Interviewer: The target is a ParE-like toxin domain-containing protein from a Dehalococcoidia bacterium: MKSRTEARFWRAVDRLTPEVRRRAGIAFRQFSEDPSTRSLEFKKVGEPSLCSVRVTDAVRALGYLEGDTITWFWIGLHDEYIRRIRTS

The starting nanobody, numbered sequentially along its chain, is: QVQLQESGGGLVQAGGSLRLSCAASGTTFSIFDMGWYRQAPGKERELVAGIFDFGLTSYADSVKSRFTISRDNAKNTVYLQMNSLKPEDTAVYYCAARLPGDPSRLYWGQGTQVTVSS

This is the structural model for those sequences.
């Protein structure tokens, strides 16, 4: 599975604390190795192909899966994640 | 701490291709997120393409599918392959290194001019 990001994701990662940024790097390297890694909790959460991964207990990332490529567009706190997946 | 030197800029006809290179020195290259930014006269500097230390890439919508960023950690170099160039791509292109988790730790190259003639 191929993985890329949008420009807004690039900016969002820059605003993360150093700790969360480190955890994001670990999560995305794990995703690159094996998307089915249990700690990632990779799953479809909306239509047409809105997917999520877990970065920490409090932090999620969202992407759209199209073919064999996922495009990550958002990373942030669980409360905002819940609002976003309800509106998709 | 890190010094960045761009190369590969120049004048090119619309529809043409150009490859920018950015050589880094002075520290461990692999820990940085690397990016290409551009600034046209009278406009703000904008992200064109980025590549995280963990390998994911990001692109501005205006260049998506036409530009490709890549990095070679063994050579401490980041590249920007620019295809299907348009006059609106005319700008000074800057290489940037971003230290993860510290937004104040952004290092810039001096820039290389890209001019796309119609």
């Amino acid at each position: 599975m191929k993985s890329r990001t949008e420009a807004r994701f690039w900016r969002a990662v820059d605003r993360l604390t150093p700790e969360v940024r480190r955890r994001a790097g670990i999560a995305f390297r794990q995703f690159s190795e094996d998307p089915s890694t249990r700690s990632l909790e990779f799953k479809k959460v909306g239509e047409p192909s809105l997917c999520s991964v877990r970065v920490t207990d409090a932090v999620r990332a969202l992407g759209y899966l199209e073919g064999d490529t996922i495009t990550w567009f958002w990373i942030g706190l669980h409360d905002e994640y819940i609002r976003r997946i309800r509106t998709s | 701490q890190v010094q960045l030197q761009e190369s590969g800029g120049g004048l090119v006809q619309a529809g043409g291709s150009l490859r920018l290179s950015c050589a880094a020195s002075g520290t461990t290259f692999s820990i940085f997120d690397m990016g290409w930014y551009r600034q046209a006269p009278g406009k703000e500097r904008e992200l064109v393409a980025g590549i995280f230390d963990f390998g994911l890439t990001s692109y501005a919508d205006s260049v998506k599918s036409r530009f490709t960023i890549s990095r070679d950690n063994a050579k401490n170099t980041v590249y920007l392959q620019m295809n299907s160039l348009k006059p609106e791509d005319t700008a000074v292109y800057y290489c940037a290194a971003r230290l993860p988790g510290d937004p104040s730790r952004l290092y810039w190259g001096q820039g290389t001019q890209v001019t796309v003639s119609s």

All structures and binding changes here are computed predictions, not observations.

What does the binder mutation G50N, in CDR2, do?

Designer: Computed binding goes down sharply. G50 only grazes target W10, and with asparagine the complex has no reliable predicted structure. There may be too little room for a side chain here.

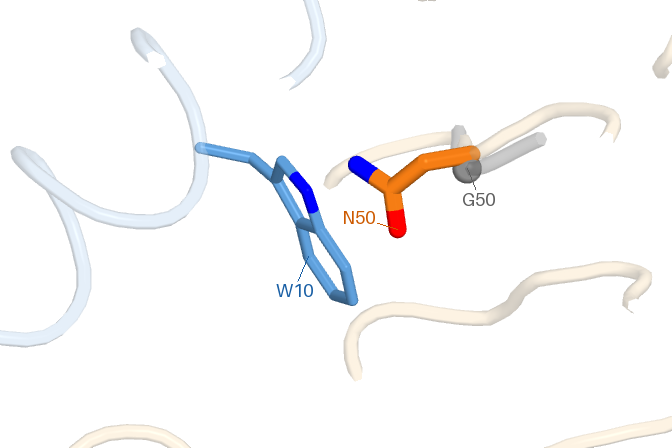
G50N beside target W10, with the old side chain in gray, the new one in orange and target residues in blue. In every panel, a dashed line is a polar contact in that particular model; the text follows the consensus of the predictions, so the two can differ.

Interviewer: And S58A, also in CDR2?

Designer: It ranks better and becomes the parent sequence. Serine lies against target T5 and W10 and hydrogen-bonds to the backbone of E6 and A7. Alanine keeps only the W10 packing, so the contacts don't explain the gain.

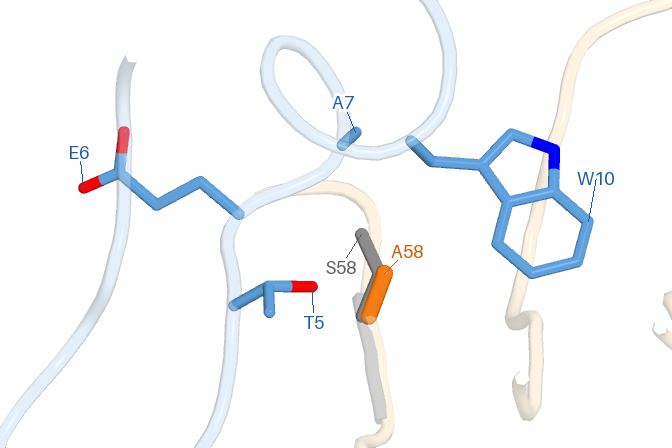
S58A with target T5, E6, A7 and W10.

Interviewer: What about G101Y in CDR3?

Designer: The predicted effect is positive, and the mutation is kept. Glycine just brushes target P18 and R21, whereas tyrosine rests against both and reaches R22. Its ring probably covers the proline and the nonpolar stems of the arginines.

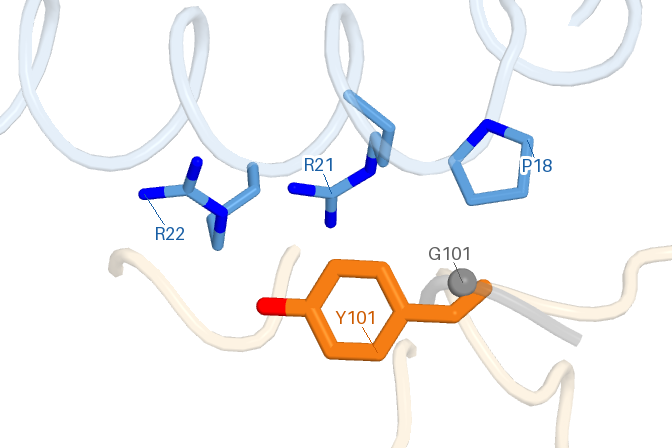
G101Y with target P18, R21 and R22.

Interviewer: How does L106M, further along CDR3, fare?

Designer: It ranks about the same and isn't kept. Neither side chain touches the target consistently.

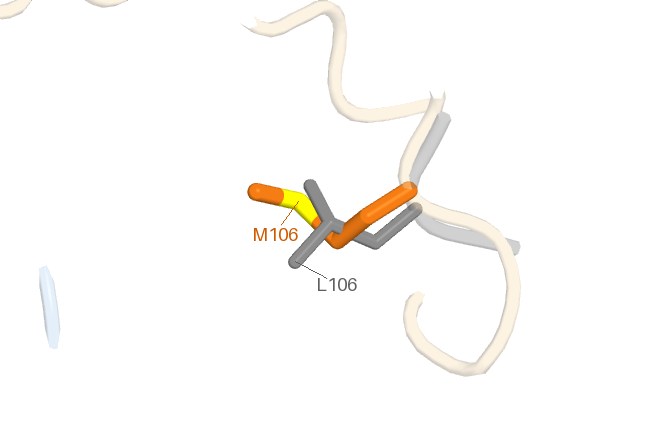
L106M, with no target residue near enough to draw.

Interviewer: What happens with R98L in that loop?

Designer: The variant ranks far worse. R98 lies against target W10 and D14, hydrogen-bonding to the backbone of the first and forming a salt bridge with the second. Leucine can make neither bond and hardly reaches D14. Binder P103 also loses its packing against D14.

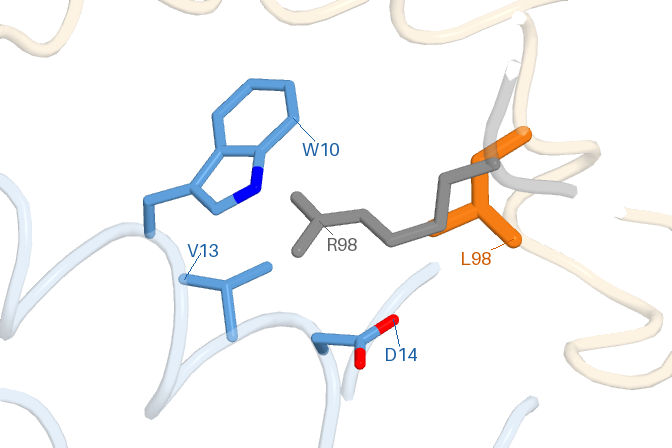
R98L with target W10, V13 and D14.

Interviewer: And a larger side chain there, R98W?

Designer: Computed binding goes down steeply, and no dependable pose emerges. Bulk apparently cannot replace arginine's charge and flexible reach.

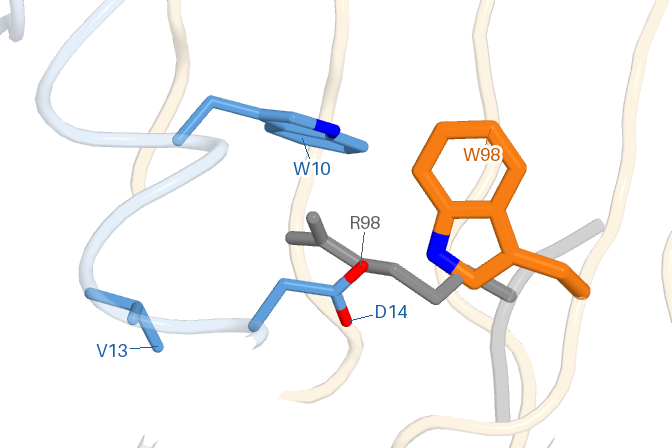
R98W with target W10, V13 and D14.

Interviewer: What does D33F do in CDR1?

Designer: Its predicted effect is strongly negative. D33 sits against target W10 and forms a salt bridge with R21, while the variant cannot be placed with confidence. Phenylalanine removes the charge and may also crowd the tryptophan.

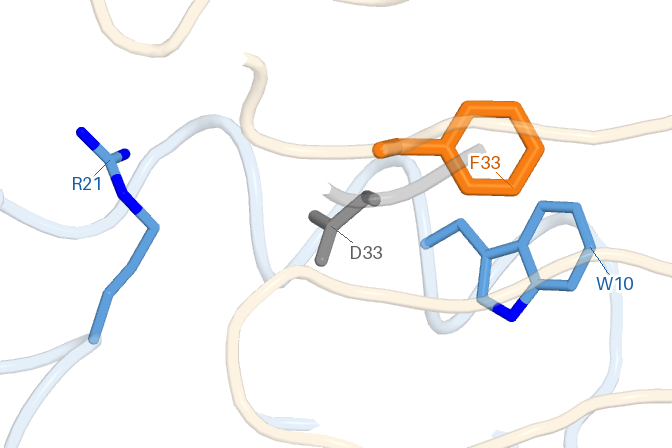
D33F with target W10 and R21.

Interviewer: How about G50W with L56R, both in CDR2?

Designer: Together they rank far worse. In the parent sequence, G50 skims target W10, and L56 contacts target S3, T5 and F28. The variant's pose is uncertain. Crowding at position 50 would fit the G50N result, but the two mutations' effects can't be separated.

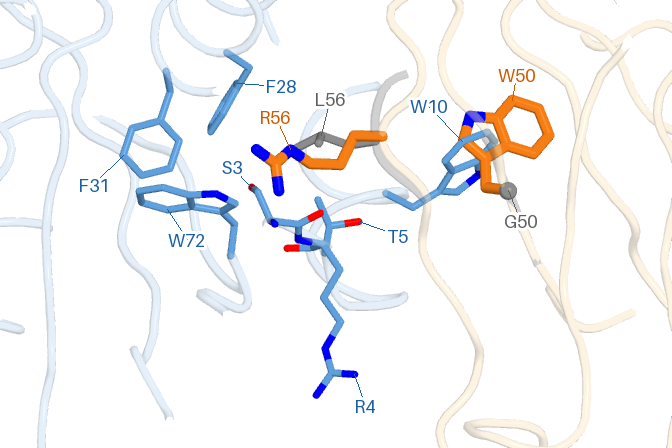
G50W and L56R laid onto the earlier design's pose, with target residues including S3, T5, W10 and F28.

Interviewer: What about F52L in the same loop?

Designer: Computed binding goes down. F52 spans target T5, F9, W10 and V13, a largely hydrophobic patch, and leucine retains only W10. Binder L56 picks up F9, but binder D33 and Y37 lose their interactions with W10, and L47 loses target A7. The broad ring seems to seat its neighbours too.

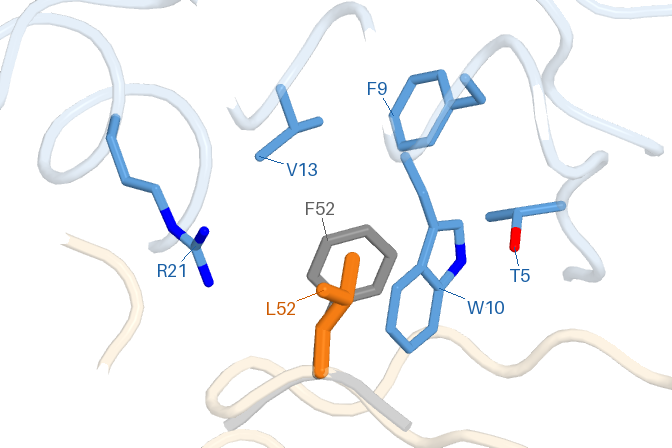
F52L with target T5, F9, W10, V13 and R21.

Interviewer: And F52I?

Designer: That ranks far worse, with no trustworthy pose. Like leucine, isoleucine lacks the flat aromatic face, and its branch near the backbone may fit even less well.

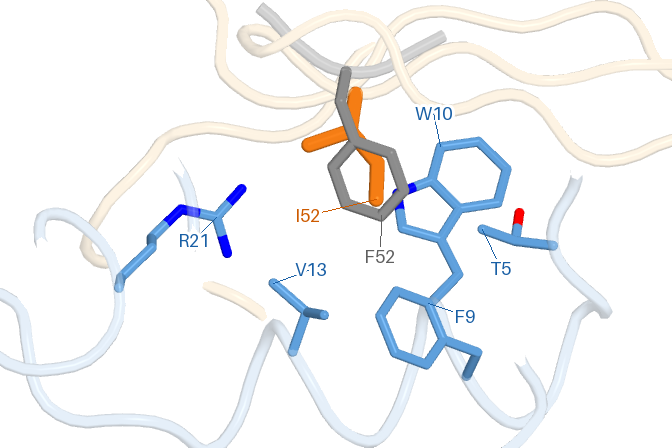
F52I with target T5, F9, W10, V13 and R21.

Interviewer: What comes of pairing D53Y and F54L in CDR2?

Designer: The predicted effect is large and negative. D53 forms a salt bridge with target R21, and F54 lies along the target helix at R21, G25, F28 and R29. The variant has no reliable placement. The lost charge, the lost ring at position 54, or both could be responsible.

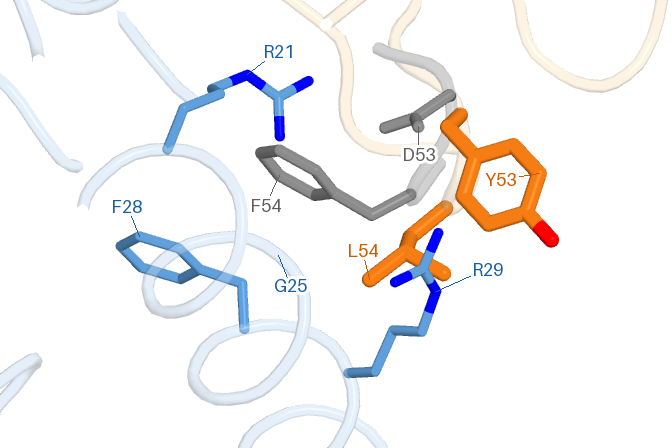
D53Y and F54L laid onto the earlier design's pose, with target R21, G25, F28 and R29.

Interviewer: And L99D with L106M in CDR3?

Designer: Computed binding goes up, and both join the parent sequence. Position 99 has no consistent target contact before or after, and M106 now just grazes target W10 and D14. Elsewhere, binder R98 shifts its packing from D14 to V13 while keeping the salt bridge, and P103 gains target T17 and P18. Binder P100 and Y101 stop packing against R21. The loop may be settling differently. Since L106M alone changes little, L99D probably matters, either by itself or in combination.

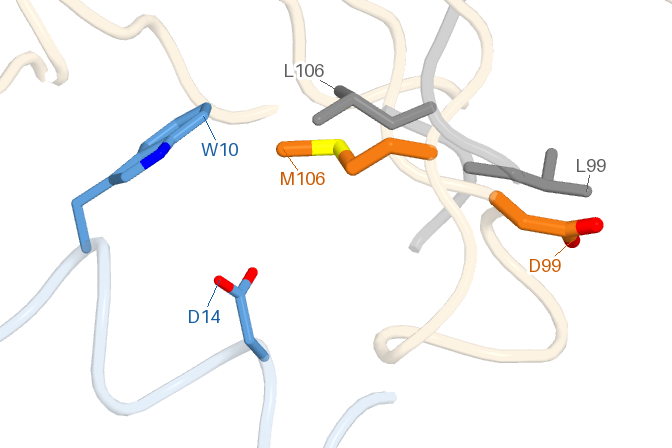
L99D and L106M with target W10 and D14.

Interviewer: What does Y59F do in CDR2?

Designer: The predicted effect is roughly neutral, so tyrosine stays. Either ring only brushes target T5 and A7, suggesting that the hydroxyl contributes little.

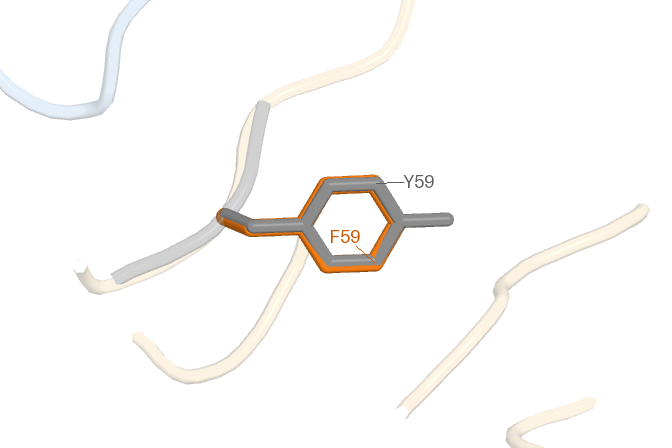
Y59F, with no target residue near enough to draw.

Interviewer: How does R98M fare in CDR3?

Designer: It ranks far worse. Arginine's bonds to target D14 and the W10 backbone disappear, along with its packing against W10 and V13, leaving a faint touch on D14. Binder P100 regains target R21, but F52 loses T5, and P103 loses T17 and P18. Methionine is long and flexible, so this result, with those for leucine and tryptophan, points to a need for arginine's charged tip.

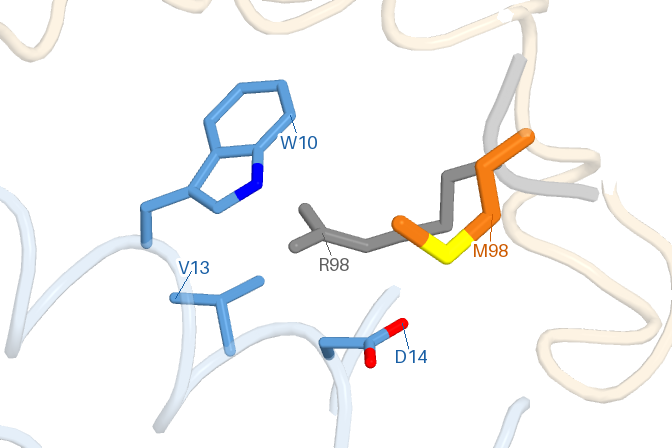
R98M with target W10, V13 and D14.

Interviewer: What about the reversion A58S combined with R98W?

Designer: Computed binding goes far down. In the parent sequence, A58 lightly touches target T5, E6, A7 and W10, while R98 bonds to W10 and D14. The variant gives no dependable pose. Each mutation is unfavorable in an earlier comparison, so both may contribute.

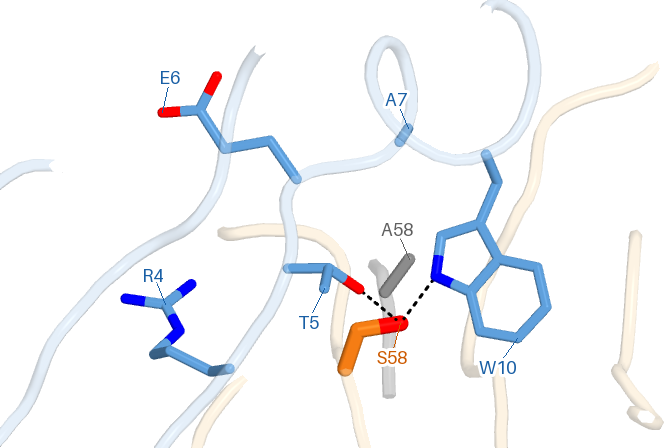
A58S with target R4, T5, E6, A7 and W10.

Interviewer: And I51F in CDR2?

Designer: It ranks worse. Both side chains scarcely reach target W10, so the effect looks indirect. Binder Y59 gains a backbone hydrogen bond with target A7, Y101 regains R21, and R98 shifts its packing from V13 back to D14, while P103 loses T17 and P18. These mixed changes give no clear cause.

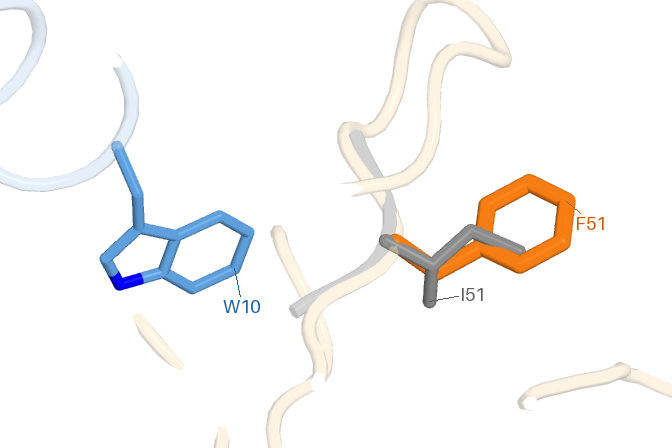
I51F with target W10.

Interviewer: What does G50L do in that loop?

Designer: The predicted effect is strongly negative. Leucine presses against target W10, which glycine only skims, and binder Y101 gains target P18 and R21. However, binder D33 loses its packing against W10, Y37 its hydrogen bond to W10, and L47 its contact with A7. A side chain here probably wedges the surfaces apart, which would also fit the asparagine and tryptophan variants.

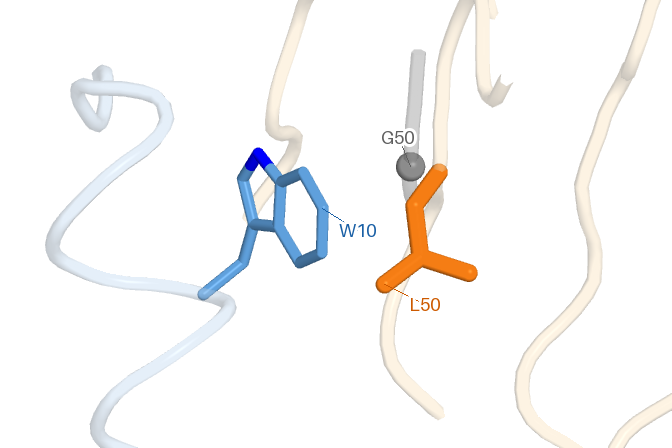
G50L with target W10.

Interviewer: Which design is best overall?

Designer: The one carrying S58A, L99D, G101Y and L106M, which ranks far better than the start and has a confidently predicted interface: QVQLQESGGGLVQAGGSLRLSCAASGTTFSIFDMGWYRQAPGKERELVAGIFDFGLTAYADSVKSRFTISRDNAKNTVYLQMNSLKPEDTAVYYCAARDPYDPSRMYWGQGTQVTVSS

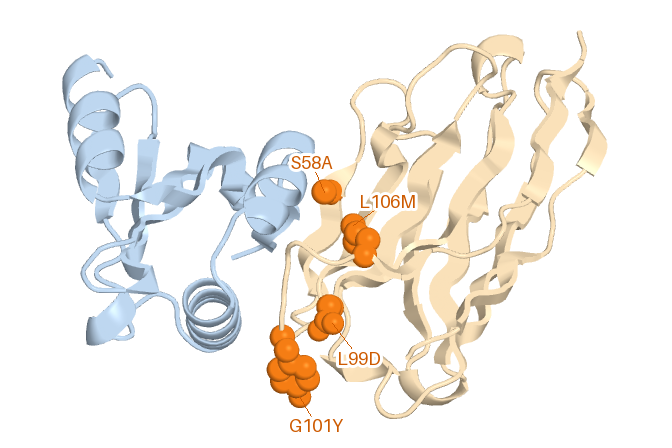
The final complex, with the target in pale blue, the binder in pale orange and side chains that differ from the start as orange spheres.

Interviewer: So what does this target want from a binder?

Designer: The predictions favor enclosing target W10 with binder D33, F52, R98 and the framework residues Y37 and L47, while glycine at position 50 leaves room. They favor an aromatic ring at 52 and matched charges: R98 for target D14, D33 for target R21, and D53 for target R21 and R29. Binder F54 covers the helix around target G25 and F28, L56 lies against target S3 and T5, and T57 pairs its backbone with T5, though no variant isolates position 53, 54, 56 or 57.

The predicted gains lie around that core, with alanine at 58, tyrosine at 101, and D99 with M106, a pair that may help P103 settle against target T17 and P18. Y101 is not among the firm final contacts, so its lasting role is uncertain. The predictions argue against adding a side chain at 50, putting phenylalanine at 51, making 52 aliphatic, or trading the salt bridges for hydrophobic bulk.